Student: How does an antibody grip a site where a small nonpolar patch lies among acidic and basic side chains? The target is a bacterial molybdopterin synthase sulfur carrier subunit.

Target sequence: MRVTVKLFATFRDGRFKVEEWDLPEESRLMDVLQPLNIKPKEVAICLVNGRNVNEQHVLKDGDTIALFPPVGGG

Starting Fv: VH: QVQLVQSGAEVKKPGASVKVSCKASGYRVLLLLIEWVRQAPRQGLEWMGEIKLVSSHTRLNQKFKDRVTMTRDTSTSTVYMELSSLRSEDTAVYYCARNNYWTEDSYWGQGTLVTVSS VL: DIVMTQTPLSLSVTPGQPASISCRSSQSLLNEFGDTLLYWYLHKPGQPPQLLIYEASNRASGVPDRFSGSGSGTDFTLKISRVEAEDVGVYYCMQAYQMPPTFGGGTKVEIK

Tutor: It has to cover the patch while accommodating the charges. All structures and binding effects here are computed, not measured. Numbering is sequential along each chain; antibody residues are labelled heavy or light, and the rest are the target's.

Initially, heavy L31, L33, K52 and V54 surround the target's P35, the latter two also meeting W21. Salt bridges join heavy R28 to D31, heavy K52 to E19, and light D35 to K39 and K41.

Student: What does heavy R28H + light F33L do?

Tutor: It is inferior by the score to the start. Histidine loses the D31 salt bridge, while leucine keeps K41 and E42 but misses P70, which phenylalanine reaches.

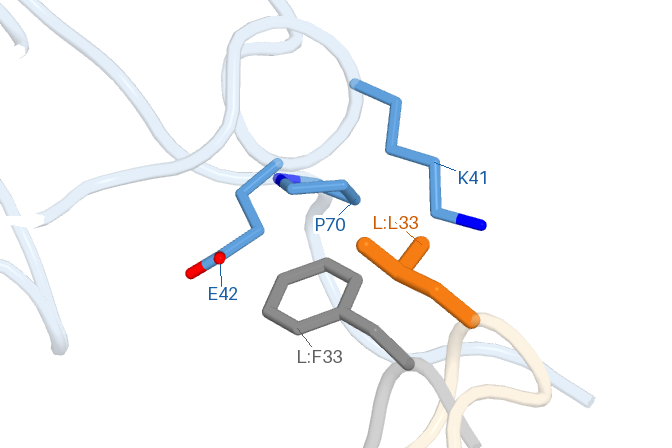
Light F33L beside K41, E42 and P70, with the old side chain gray, the new orange and target residues blue. In every panel, a dashed line is a polar contact in that particular model; only those that persist from model to model count as bonds in the text.

Student: And heavy K52V + light F33H + light M99Y?

Tutor: By the score, it is inferior. Valine retains P35 but gives up E19 and W21, histidine misses P70, and tyrosine only grazes N37. Heavy L30 and L33 also lose their proline contacts.

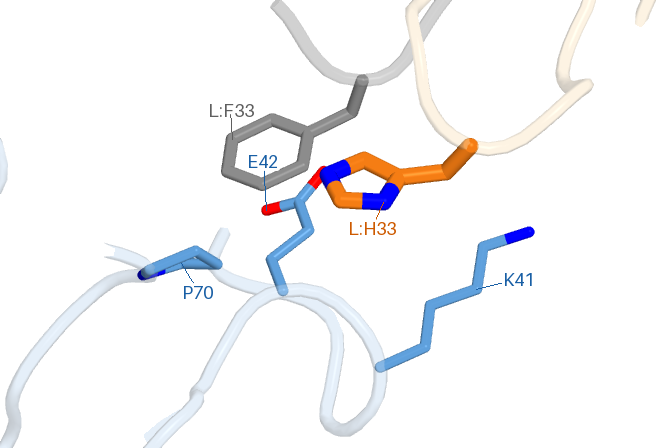
Light F33H beside target K41, E42 and P70.

Student: How about heavy L30W + light D35Y?

Tutor: That candidate is inferior by the score. Tryptophan rests against P24 as leucine does. Tyrosine lies against K39 and E42 but cannot form aspartate's salt bridges, a plausible cost despite gains nearby.

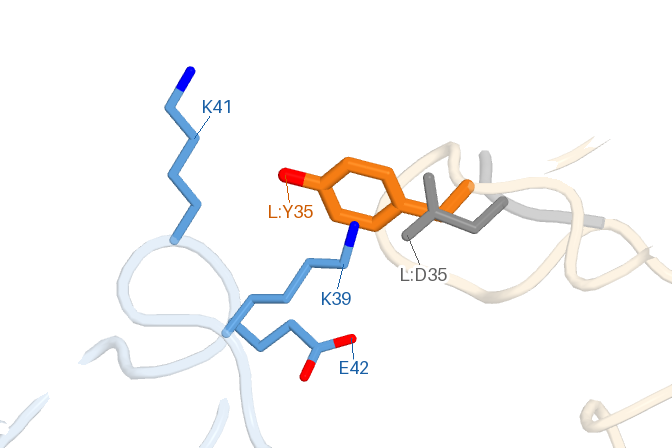
Light D35Y with target K39, K41 and E42.

Student: What about heavy R28G + heavy L30F + light F33L?

Tutor: It is far inferior by the score, and no reliable placement emerges. Glycine cannot bridge to D31, but any structural explanation is conjecture.

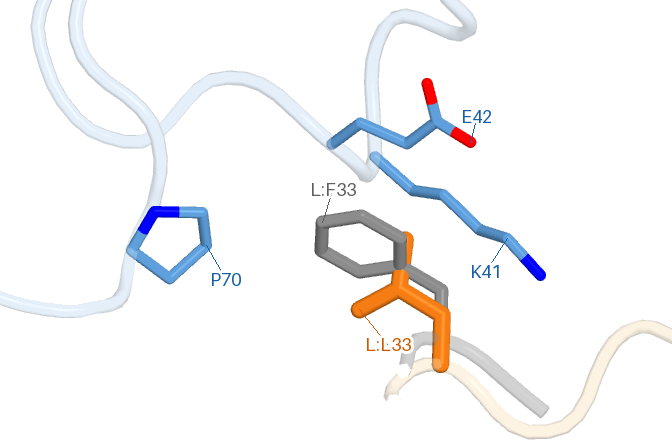
Light F33L laid onto the earlier design's pose, near target K41, E42 and P70.

Student: And heavy T58P + heavy W102Y + light E32R?

Tutor: This is superior by the score and becomes the incumbent. Tyrosine meets N37 and K39, where tryptophan meets K39 and P40. Arginine turns an idle position into a contact with P70, including a hydrogen bond to its backbone. Heavy 58 has no stable contact either way. The edits arrive together, so none earns sole credit.

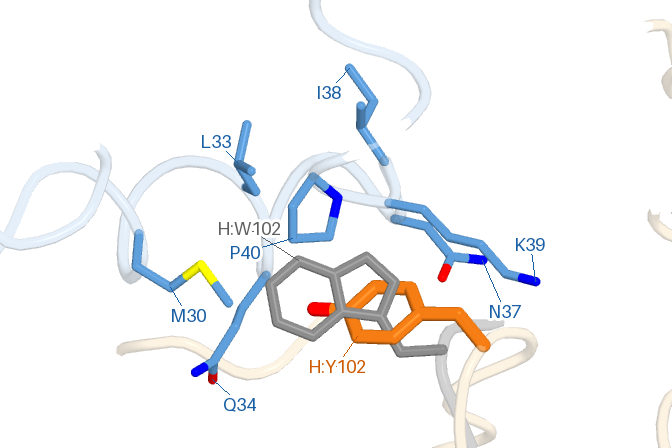
Heavy W102Y among target M30, N37, K39 and P40.

Student: How does heavy R28K + heavy V54G + light F33Y compare?

Tutor: It is far inferior to the incumbent by the score, with its position on the target uncertain. Glycine removes the side chain covering W21 and P35, which may contribute.

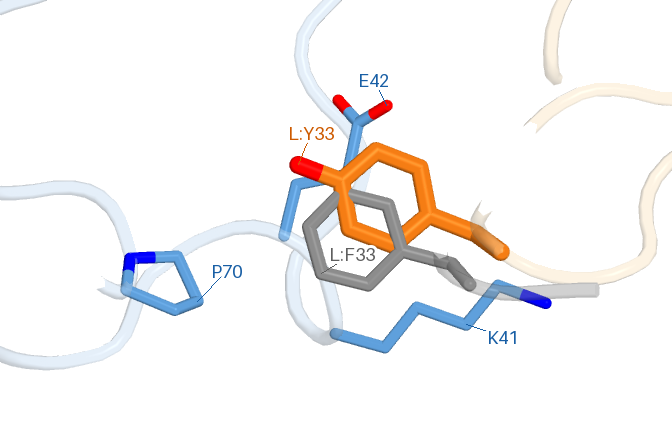
Light F33Y with target K41, E42 and P70.

Student: What comes of heavy K52A + light M99L?

Tutor: A new incumbent, superior by the score. Alanine keeps P35 while giving up W21 and the E19 salt bridge. However, heavy S55 now touches W21 and heavy S56 hydrogen-bonds to E19, so neighbours may compensate. Light 99 stays out of steady contact, and light R32 loses its hydrogen bond.

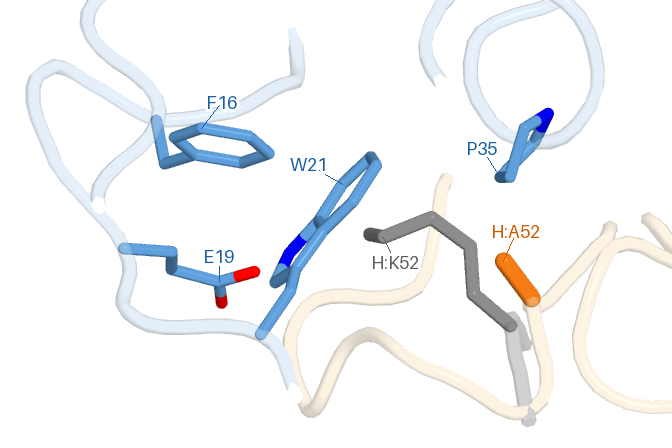
Heavy K52A with target F16, E19, W21 and P35.

Student: And heavy L31H + heavy V54A + heavy R59Y?

Tutor: By the score it is far inferior, and its docking is unresolved. The incumbent's leucine and valine both cover P35, so a more polar and a smaller replacement may spoil that fit. The arginine beside G14 and R15 goes too.

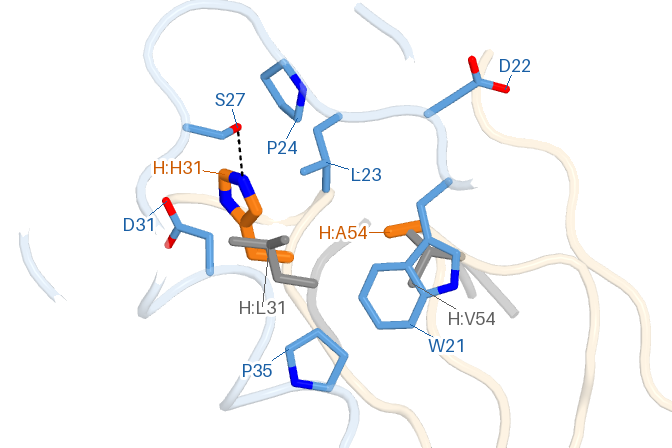
Heavy L31H + heavy V54A near target W21, P24, D31 and P35.

Student: What about heavy L33P + heavy A52R + light R32I?

Tutor: That is far inferior by the score, without a dependable pose. Proline could distort the backbone where leucine meets P35 and N37, and arginine could crowd alanine's place beside P35. Isoleucine replaces an arginine only brushing the region around P70.

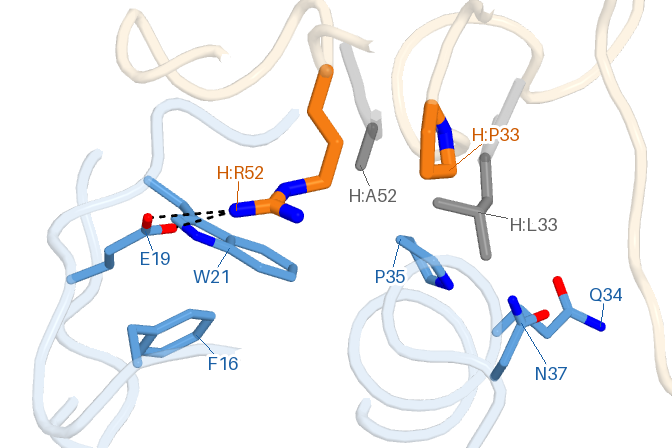
Heavy A52R + heavy L33P near target E19, W21, P35 and N37.

Student: And heavy L32F + heavy N100G + heavy T103E?

Tutor: The candidate is superior by the score, so all three edits carry forward. Unlike threonine, glutamate engages K39, forming a salt bridge as light D35 and light E55 lose theirs to that lysine. Heavy 32 and 100 make no lasting contact before or after. They may reshape the loops, since heavy R28 gains P24, heavy H57 gains F16 and heavy Y101 gains target L33.

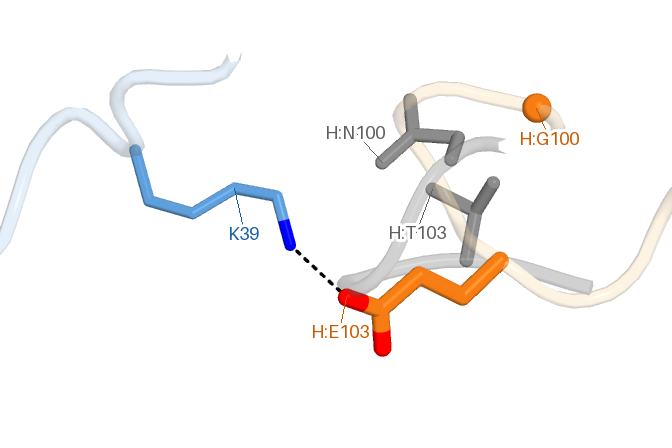
Heavy T103E + heavy N100G with target K39.

Student: How does light R32V + light D35Y fare?

Tutor: It is inferior by the score. Valine loses arginine's contact with P70, and tyrosine merely leans on K41 where aspartate pairs with its charge.

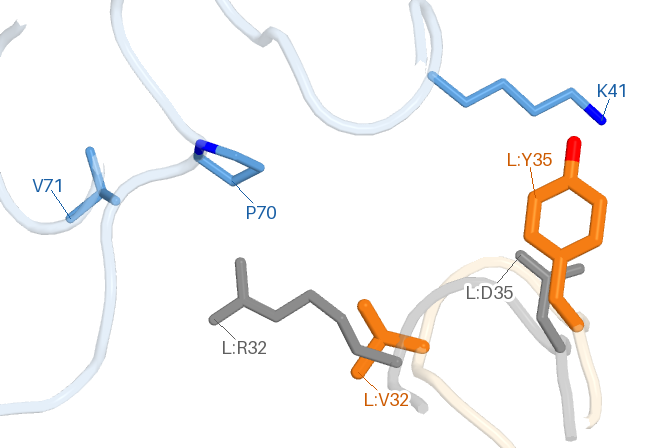
Light R32V + light D35Y near target K41, P70 and V71.

Student: What does heavy A52M + heavy Y102W give?

Tutor: A candidate inferior by the score. Methionine extends beyond P35 to W21 and L36. Tryptophan spreads over M30, Q34, K39 and their neighbours, where tyrosine only skims M30. Yet heavy E103 and heavy Y101 lose their bonds to K39, so the added bulk may displace more useful interactions.

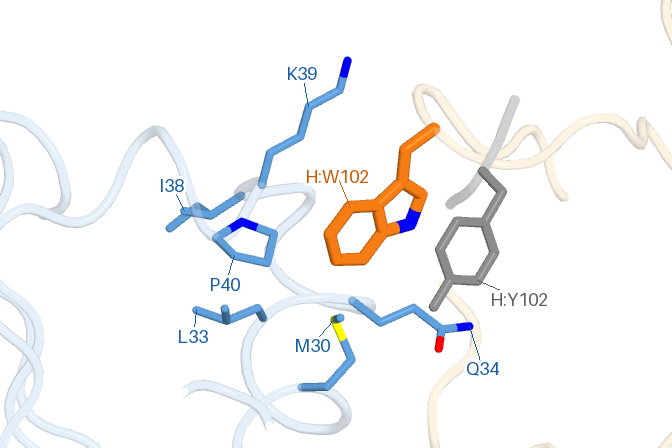
Heavy Y102W among target M30, L33, Q34, I38, K39 and P40.

Student: And heavy S55K + light F33T?

Tutor: By the score, far inferior. Lysine stays against W21 but loses serine's hydrogen bond to E19, with no salt bridge in return. Threonine falls short of P70, and heavy H57 leaves F16.

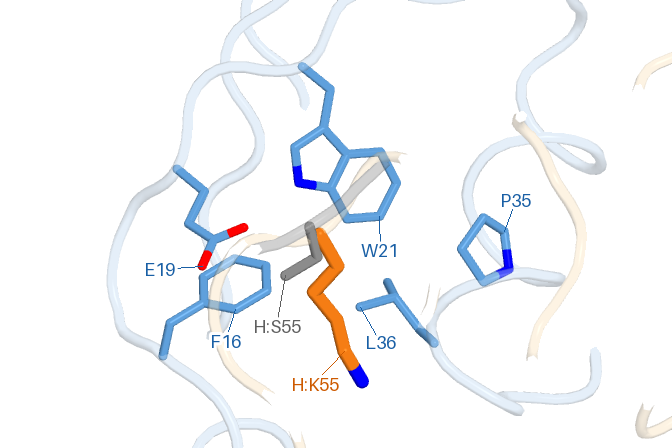
Heavy S55K near target F16, E19 and W21.

Student: What about heavy L31V + heavy S55R + heavy P58A?

Tutor: It proves far inferior by the score. Arginine does form a salt bridge with E19, but heavy S56 loses its hydrogen bonds there. Valine trades P24 for Q34, and alanine drops proline's faint touch on G14. Long cations at heavy 55 may disturb the arrangement around E19.

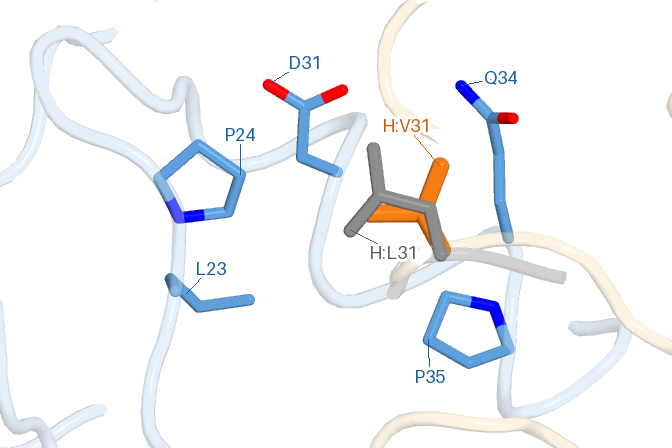
Heavy L31V near target P24, D31, Q34 and P35.

Student: And heavy A52M + light D35Y?

Tutor: The pair is far inferior by the score. Methionine again adds W21 and L36, while heavy L31 loses P35 and heavy S55 loses W21, suggesting crowding. Tyrosine still touches K41 but forfeits the salt bridge.

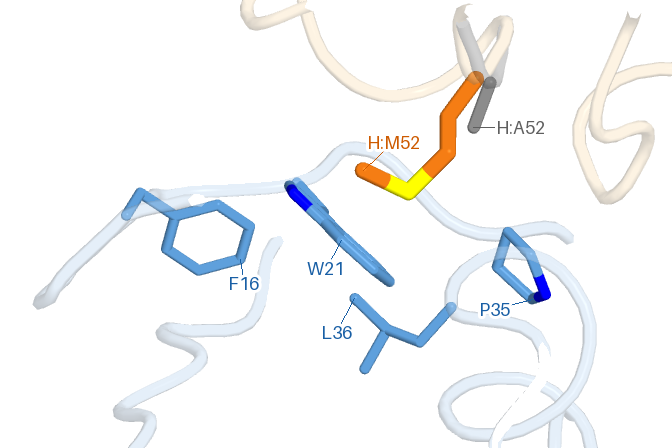
Heavy A52M with target F16, W21, P35 and L36.

Student: How about heavy R28W + heavy L31H?

Tutor: That one is inferior by the score. Tryptophan keeps P24 but loses arginine's salt bridge to D31 and hydrogen bonds to S27 and the E25 backbone. Histidine bonds to S27 itself, but gives up leucine's contact with P35.

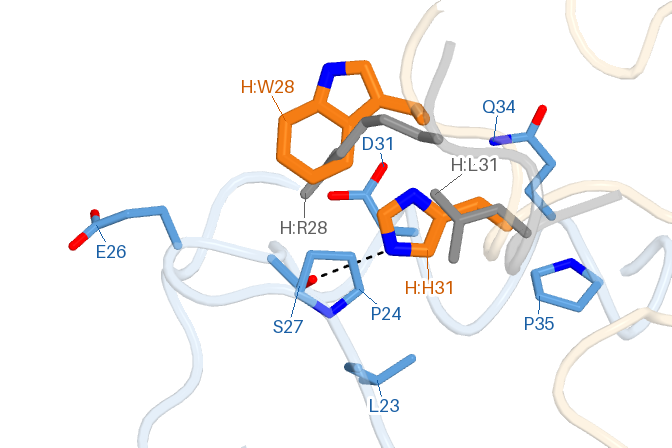
Heavy R28W + heavy L31H near target P24, S27, D31 and P35.

Student: And heavy A52L + heavy V54F + heavy Y101S?

Tutor: It comes out far inferior by the score. Leucine and phenylalanine add bulk without new partners. Tyrosine lies along target L33, Q34 and N37 through K39, whereas serine holds only N37. That loss is a likely contributor, though it is not isolated.

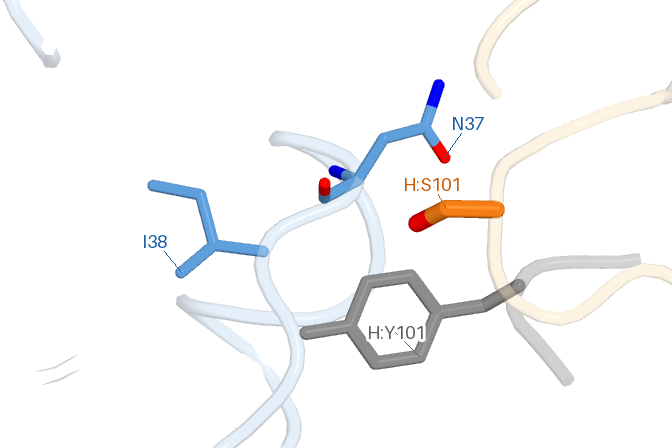
Heavy Y101S near target N37 and I38, with the old binder laid onto the new pose.

Student: Which design is best overall?

Tutor: The incumbent, carrying heavy L32F+K52A+T58P+N100G+W102Y+T103E and light E32R+M99L. It is far superior to the start by the score, and its interface is predicted with confidence.

Its sequence: VH: QVQLVQSGAEVKKPGASVKVSCKASGYRVLLFLIEWVRQAPRQGLEWMGEIALVSSHPRLNQKFKDRVTMTRDTSTSTVYMELSSLRSEDTAVYYCARNGYYEEDSYWGQGTLVTVSS VL: DIVMTQTPLSLSVTPGQPASISCRSSQSLLNRFGDTLLYWYLHKPGQPPQLLIYEASNRASGVPDRFSGSGSGTDFTLKISRVEAEDVGVYYCMQAYQLPPTFGGGTKVEIK

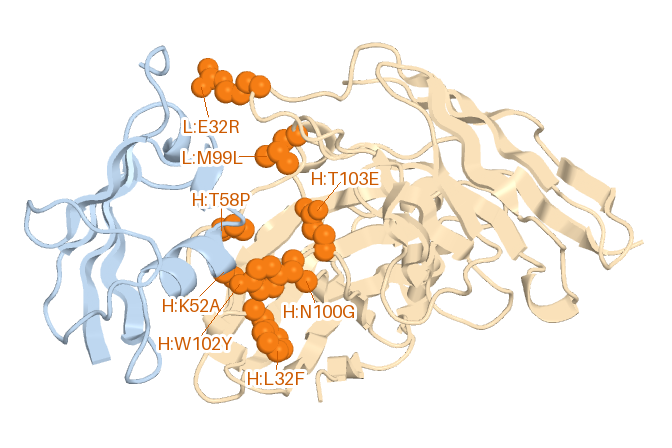
The final complex, with the target pale blue, the binder pale orange and side chains that differ from the start as orange spheres.

Student: So what does this target want from a binder?

Tutor: Every candidate combines edits, so preferences at single positions are inferences. The predictions favor compact nonpolar side chains over P24, W21 and P35, supplied by heavy L31, A52 and V54. They favor aromatic rings further along: heavy Y101 across target L33 to K39, and light F33 reaching P70 alongside light R32.

Around these, they favor matched charges, with heavy R28 at D31, heavy E103 at K39 and light D35 at K41, while E19 takes hydrogen bonds from the small heavy S55 and S56.

They disfavor bulk at heavy 52, long cations at heavy 55, tryptophan at heavy 102, tyrosine at light 35, and replacing heavy R28, heavy Y101 or light F33. Extra contact is not expected to improve binding when it costs neighbouring residues their polar bonds.